User: The target is a DUF5675 domain-containing protein: MLENQVKKKYEGSTLSDLILYDDNDQILWKGAACENAGPSTEESGTDKRITAGSYKLEWCASSKNVGLAKKYPQWYNKDRSTIAIWVKRPNDANFNNRLIRIHIGNYPQDTEGCILPGKTRGAGIVSSSADACNELYTKIKEIGIKTVDFIIKEIEA

The starting minibinder is: QPVEFEEVKVILLALIKEMADPKTSDMVSKPFFQPKNMEYHRRNIRQLSPEERAELRAAIEELLREHPDFDFPIEELFRD

Here is the predicted structure of the unmutated complex.
Amino acid sequence: MLENQVKKKYEGSTLSDLILYDDNDQILWKGAACENAGPSTEESGTDKRITAGSYKLEWCASSKNVGLAKKYPQWYNKDRSTIAIWVKRPNDANFNNRLIRIHIGNYPQDTEGCILPGKTRGAGIVSSSADACNELYTKIKEIGIKTVDFIIKEIEA
Amino acid sequence: QPVEFEEVKVILLALIKEMADPKTSDMVSKPFFQPKNMEYHRRNIRQLSPEERAELRAAIEELLREHPDFDFPIEELFRD
Repeated sequence: MLENQVKKKYEGSTLSDLILYDDNDQILWKGAACENAGPSTEESGTDKRITAGSYKLEWCASSKNVGLAKKYPQWYNKDRSTIAIWVKRPNDANFNNRLIRIHIGNYPQDTEGCILPGKTRGAGIVSSSADACNELYTKIKEIGIKTVDFIIKEIEA
Repeated sequence: QPVEFEEVKVILLALIKEMADPKTSDMVSKPFFQPKNMEYHRRNIRQLSPEERAELRAAIEELLREHPDFDFPIEELFRD
């Protein structure tokens, strides 16, 4: 299970703890994530984070990860496109057509609802996104992406 | 919405360190120096006390001394 725990909301972004667990609830990887500001939405193109809930993950191609693949060439496909993770909701074409991804980036302003992993979070952004993505992607690849549910949780009182 | 001093310090030092490293410089510097992102950092710095801003500046200057060939425009970061 990959869990995105919303921790702090800013005017322009939302920062989370991002944690990958094995089947025994042991932490395989822990980092941070940056998302767009809330409130969450089901609408495309609003620059708002996706709603809390359960999602599926798939490997995909995304030019957003060129910087990842330049540092870590294993994330190139044979055709030189770059690998990312697609966040999907089964049988929900409207959501899936938003093309929400887990990819590199430090700033929320360049995305419309994507999840931006980082090693450090603070002041509305993340850092070390390429290193965080490489570590996270490597762990997900090792356990098999089809075994990983992605859970977004809102801040608890 | 308020930022805390330690948040601003930690994230700026991490970003600047990545910009000083040739392996990561391009992918961090291009977004960082976009006008909207520079203004985002300036707004966070303006929320700090004068003492906190002075401490942040000193920490950045110490980091930059470790990278003498890296030309970082510190005055643009602290511009009102």

All structures and binding effects here are model predictions, and experiments might show otherwise.

Binder V8 grazes target A123, I11 rests against target T120–G122 and I125–S127, and E18 hydrogen-bonds to target S128's backbone. How would a binder carrying V8A, I11F and E18Y fare?

Reply: Likely worse than the start, which remains the template. No reliable pose emerges, so no single mutation can be blamed.

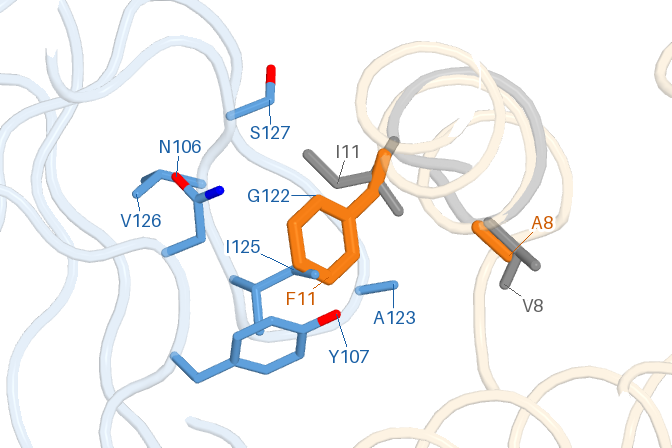
I11F and V8A overlaid on the earlier pose near target A123 and I125–S127, with old side chains gray, new ones orange and target residues blue. Throughout, dashed lines are the polar contacts of just the one model drawn; some don't hold up in repeat predictions, and the text doesn't count them.

User: Suppose E18G alone removes the side chain touching target S128. Is that an upgrade?

Reply: No, a predicted downgrade, with uncertain placement. Glycine cannot supply that side-chain hydrogen bond and may also loosen the first helix.

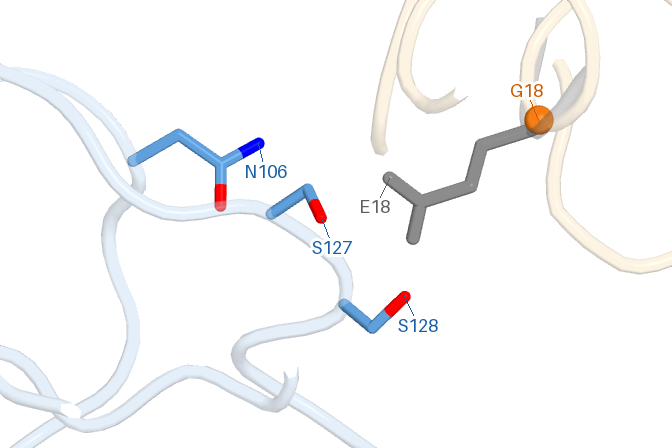
E18G beside target N106, S127 and S128.

User: Binder V3, in the opening loop, touches target Y10 and A123. Good or bad: V3P with I11F?

Reply: Very bad, by prediction, and no convincing complex forms. Proline may constrain the loop, or phenylalanine may fit poorly around target I125.

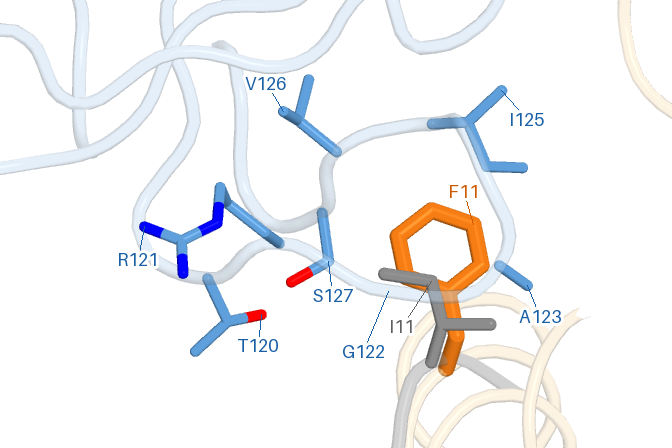
I11F near target T120–A123 and I125–S127.

User: Binder E7, in the first helix, salt-bridges target K8 and hydrogen-bonds to target Y10. True or false: V3I, E7D and I11F together strengthen binding.

Reply: False; predicted binding is much weaker, with no dependable pose. Aspartate keeps the charge but may lack the reach, though the other mutations cloud that inference.

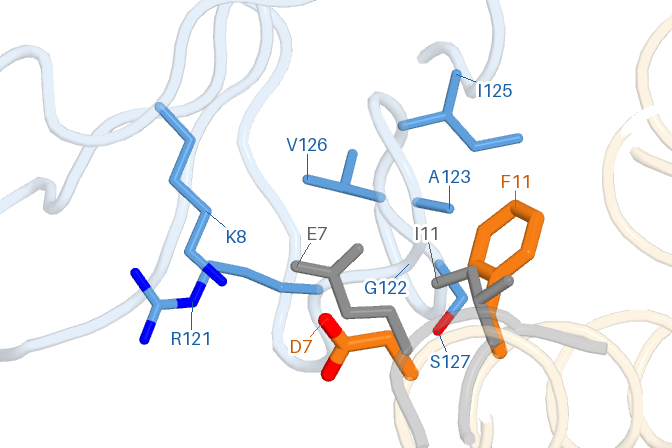
I11F and E7D near target K8, G122 and I125.

User: In the binder's third helix, N37 touches target Y107, while Y40 contacts target I125 and hydrogen-bonds to target A123's backbone. How would N37F with Y40F fare?

Reply: Likely on par, so the template stays. F37 meets target Y107 and Q109, and F40 meets target Y107 and I125. The added packing may offset the lost hydrogen bond.

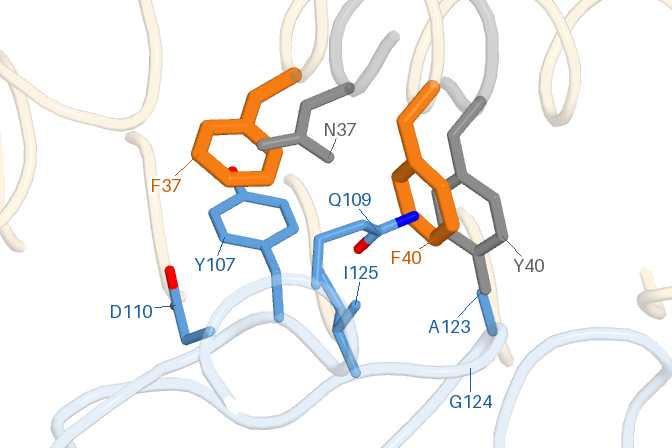
Y40F and N37F near target Y107, Q109 and I125.

User: Binder M27, in the second helix, lies against target G67 and A130. Would swapping in M27D be an upgrade?

Reply: Yes, a predicted upgrade, and it becomes the template. D27 trades that packing for a salt bridge with target K70, suggesting that this lysine-bearing helix prefers an acidic partner.

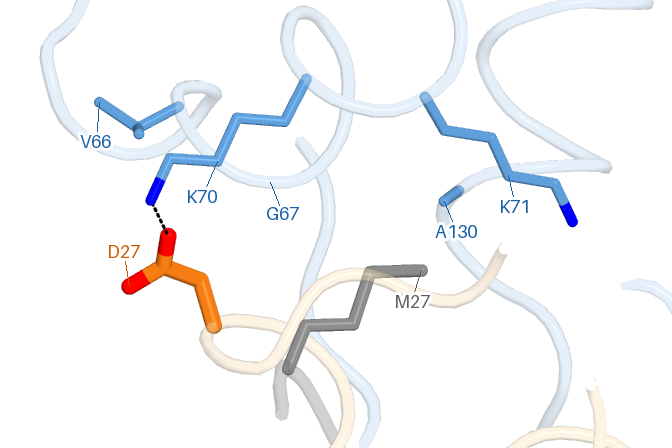
M27D near target G67, K70, K71 and A130.

User: Binder E7 now hydrogen-bonds to target A123's backbone, besides engaging target K8 and Y10. Good or bad: E7F?

Reply: Bad, with a large predicted loss and no trustworthy pose. Phenylalanine offers neither charge nor side-chain hydrogen bonds, which this polar spot probably needs.

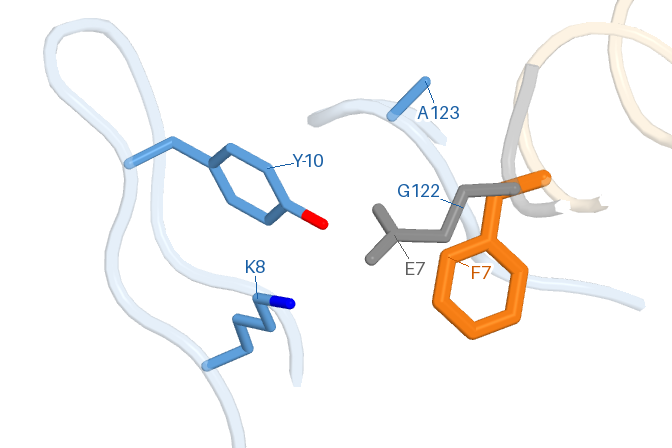
E7F among target K8, Y10, G122 and A123.

User: Binder I11 lies on the target's strands, E18 touches target S128 near D131, and F32 brushes target Y107. True or false: I11E, E18R and F32G strengthen binding.

Reply: False; computed binding is far weaker, and the pose is unresolved. Burying a charge at position 11 is a plausible cost, but it is not isolated.

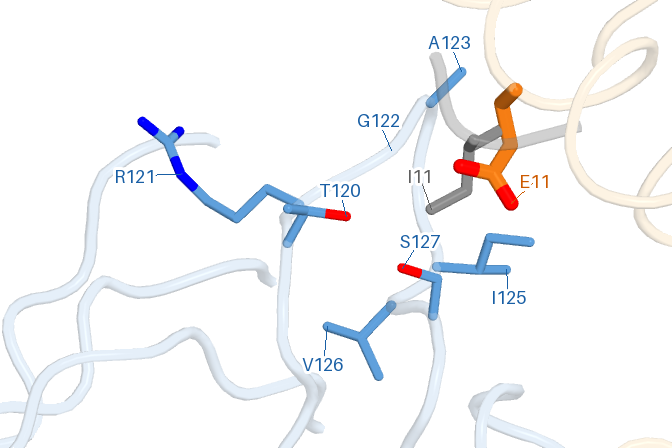
I11E near target T120–A123 and I125–S127.

User: Were the template to carry only I11F, at that same contact with the target's strands, how would it fare?

Reply: Likely worse. F11 retains most neighbors but loses target V126, while binder E7 loses its bond to target A123 and binder L15 leaves target S127. The bulkier ring seems to disturb how the first helix sits.

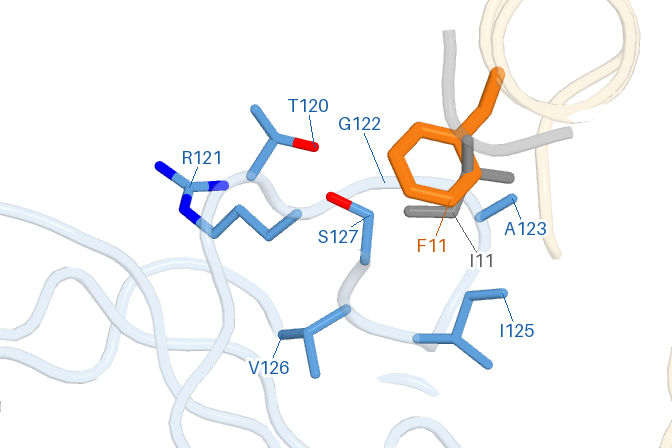
I11F beside target G122, I125, V126 and S127.

User: Binder Q1 touches target K8, while V10 and N44 skim target T120 and A123, respectively. Would Q1E, V10Y and N44W be an upgrade?

Reply: No, a modelled downgrade. W44 rests on target A123, but E1 and Y10 find no lasting partner. Binder D27's bridge to target K70 disappears, as does binder Y40's contact with target I125, and both losses may contribute.

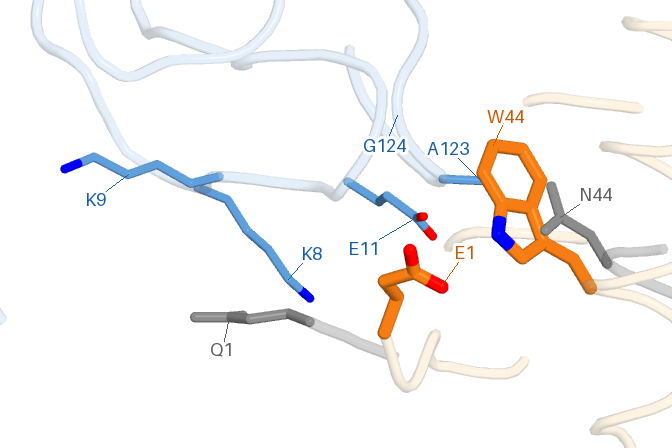
Q1E and N44W near target K8, E11 and A123.

User: Binder P2 grazes target K8, and E18 bonds to target S128 close to the like-charged target D131. Good or bad: P2E with E18K?

Reply: Bad, the predictions say. K18 salt-bridges target D131 but loses the hydrogen bond to target S128. E2 contacts target Y10 and bonds to target E11's backbone, bringing like charges together, and binder D27 loses target K70. These costs may outweigh the new pairings.

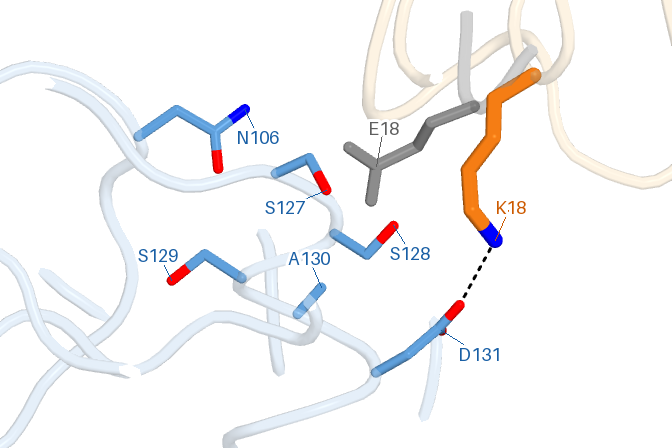
E18K near target S128 and D131.

User: True or false: E7Y, replacing the binder's link to target K8, Y10 and A123, strengthens binding.

Reply: False; binding is expected to weaken, and no clear pose emerges. Tyrosine can hydrogen-bond, but its bulky, neutral ring probably cannot stand in for a carboxylate.

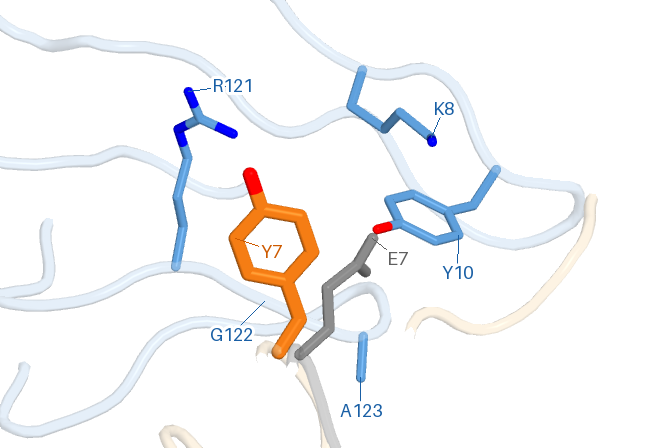
E7Y near target K8, Y10 and A123.

User: Binder Q1 and E7 both contact target K8. How would Q1G with E7N fare?

Reply: Likely worse than the template. G1 has no stable contact, N7 touches only target G122, and binder D27's bridge to target K70 goes. Despite the paired mutation, this fits a need for glutamate's length and charge.

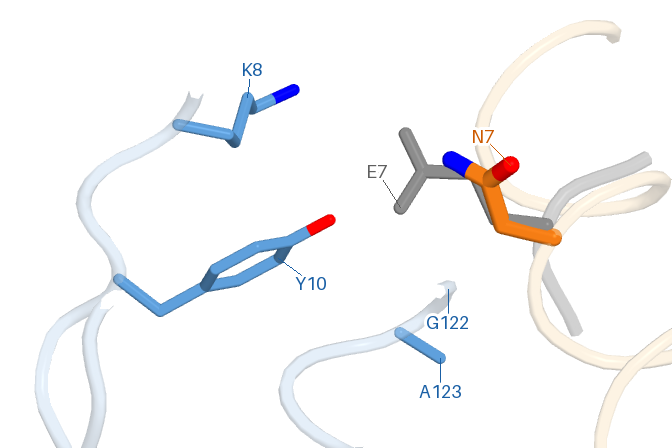
E7N among target K8, Y10, G122 and A123.

User: Binder P2 hardly reaches target K8, while Y40 engages target A123 and I125. Suppose P2K and Y40M go in. Is that an upgrade?

Reply: Yes, a computed upgrade, and both enter the template. K2 stays marginal, M40 nestles against target Y107 and I125, and binder N44 now bonds to target A123's backbone. Binder T24 also regains contact with target K71. Flexible methionine may suit this hydrophobic patch, although neither mutation is tested alone.

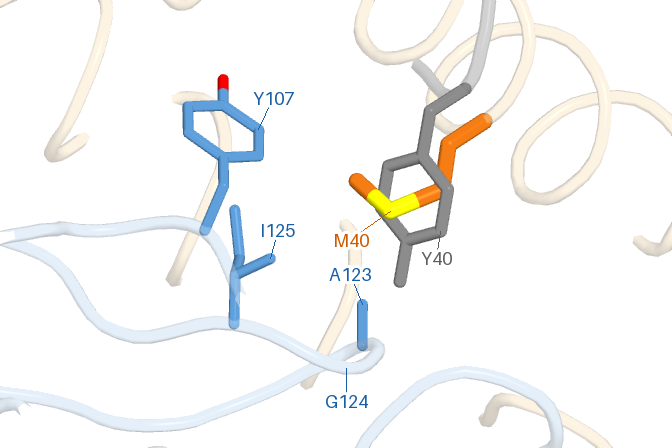
Y40M near target Y107, A123 and I125.

User: Binder I11 still contacts the strands around target I125, while P31 leans on target Y107 and F32 brushes it. Good or bad: I11L, P31V and F32D?

Reply: Bad, by a wide predicted margin. With no reliable pose, contacts cannot tell whether leucine's different branching or the second-helix changes are responsible.

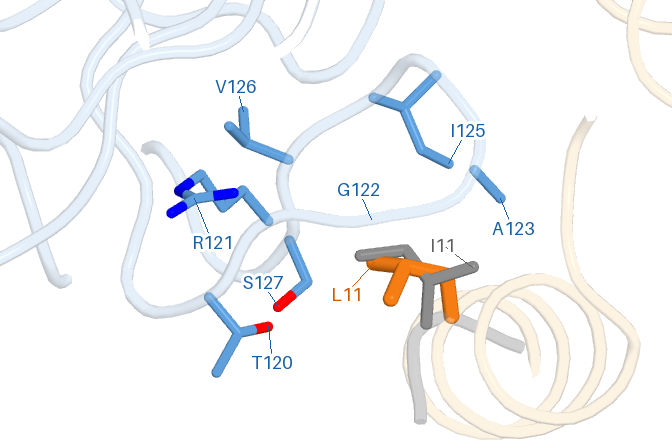
I11L near target T120–A123 and I125–S127.

User: Binder A14, in the first helix, just reaches target S127, and P31 and F32 sit by target Y107. True or false: A14I, P31T and F32M strengthen binding.

Reply: True; predicted binding improves greatly, making this the template. I14 presses against target T120, while T31 and M32 only skim target Y107. Target K71 gains a salt bridge with binder D26 and a backbone hydrogen bond with binder T24, though binder I11 loses target R121, V126 and S127. The new packing and loop contacts may explain the gain, but credit belongs to the set.

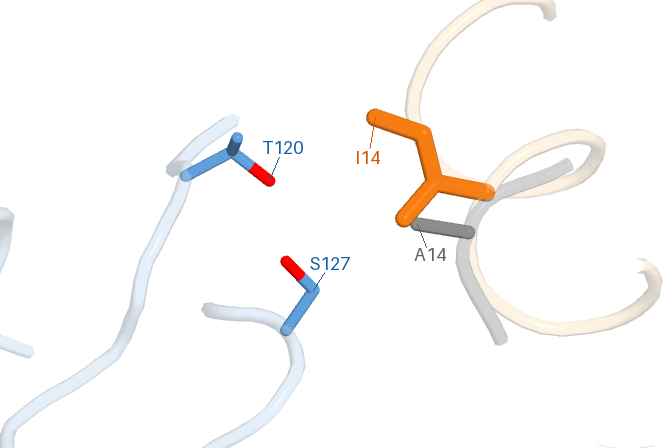
A14I near target T120 and S127.

User: Binder E4 grazes target K8, T24 has that backbone bond with target K71, and V28, in the second helix, covers target I104–N106. How would E4L, T24N and V28E fare?

Reply: Likely worse, so the template stays. L4 remains peripheral, N24 hydrogen-bonds to target K71, and E28 touches target I104 and G105 while bonding to target N106's backbone. Charge beside hydrophobic target I104 may be costly, as may the packing that binder E7 and L15 lose against target Y10 and S127.

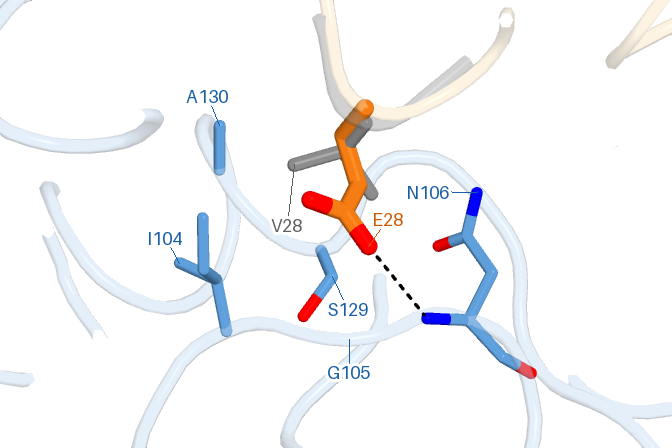
V28E near target I104, G105 and N106.

User: Which design comes out best overall?

Reply: The one carrying P2K, A14I, M27D, P31T, F32M and Y40M. Its interface is confidently modelled, and it is predicted to bind far better than the start.

Its sequence is: QKVEFEEVKVILLILIKEMADPKTSDDVSKTMFQPKNMEMHRRNIRQLSPEERAELRAAIEELLREHPDFDFPIEELFRD

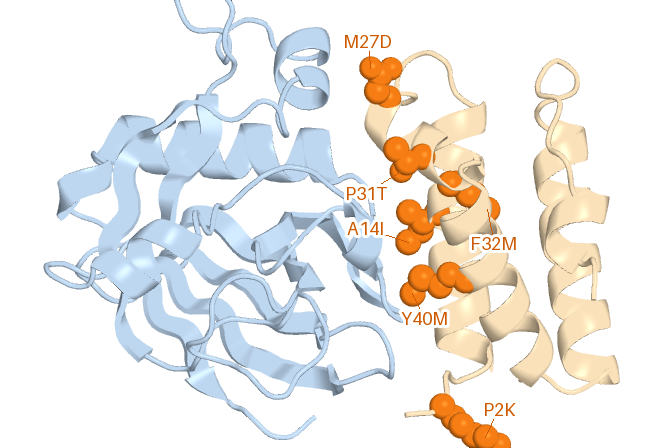
The final complex, with the target pale blue, the binder pale orange and side chains that differ from the start as orange spheres.

User: What does this target want from a binder?

Reply: The predictions favor glutamate at binder position 7 for target K8, Y10 and A123, isoleucine at 11 against target I125, glutamate at 18 for target S128, and aspartate at 27 for target K70. Single mutations support each of these choices.

With less direct evidence, they favor hydrophobic side chains on the binder: V3 against target Y10 and A123, I14 against target T120, L15 against target S127, V28 against target I104–N106, and M40 against target Y107 and I125. Polar binder residues complete the interface, with T24 and D26 at target K71, K36 at target Q109, N37 and H41 at target Y107, and N44 at target A123.

The predictions disfavor aromatic rings at binder positions 7 and 11, and glycine at 18. Combined mutations also caution against acids at 11 or 28, positive charge at 18, and new contacts that come at the expense of the salt bridge to target K70.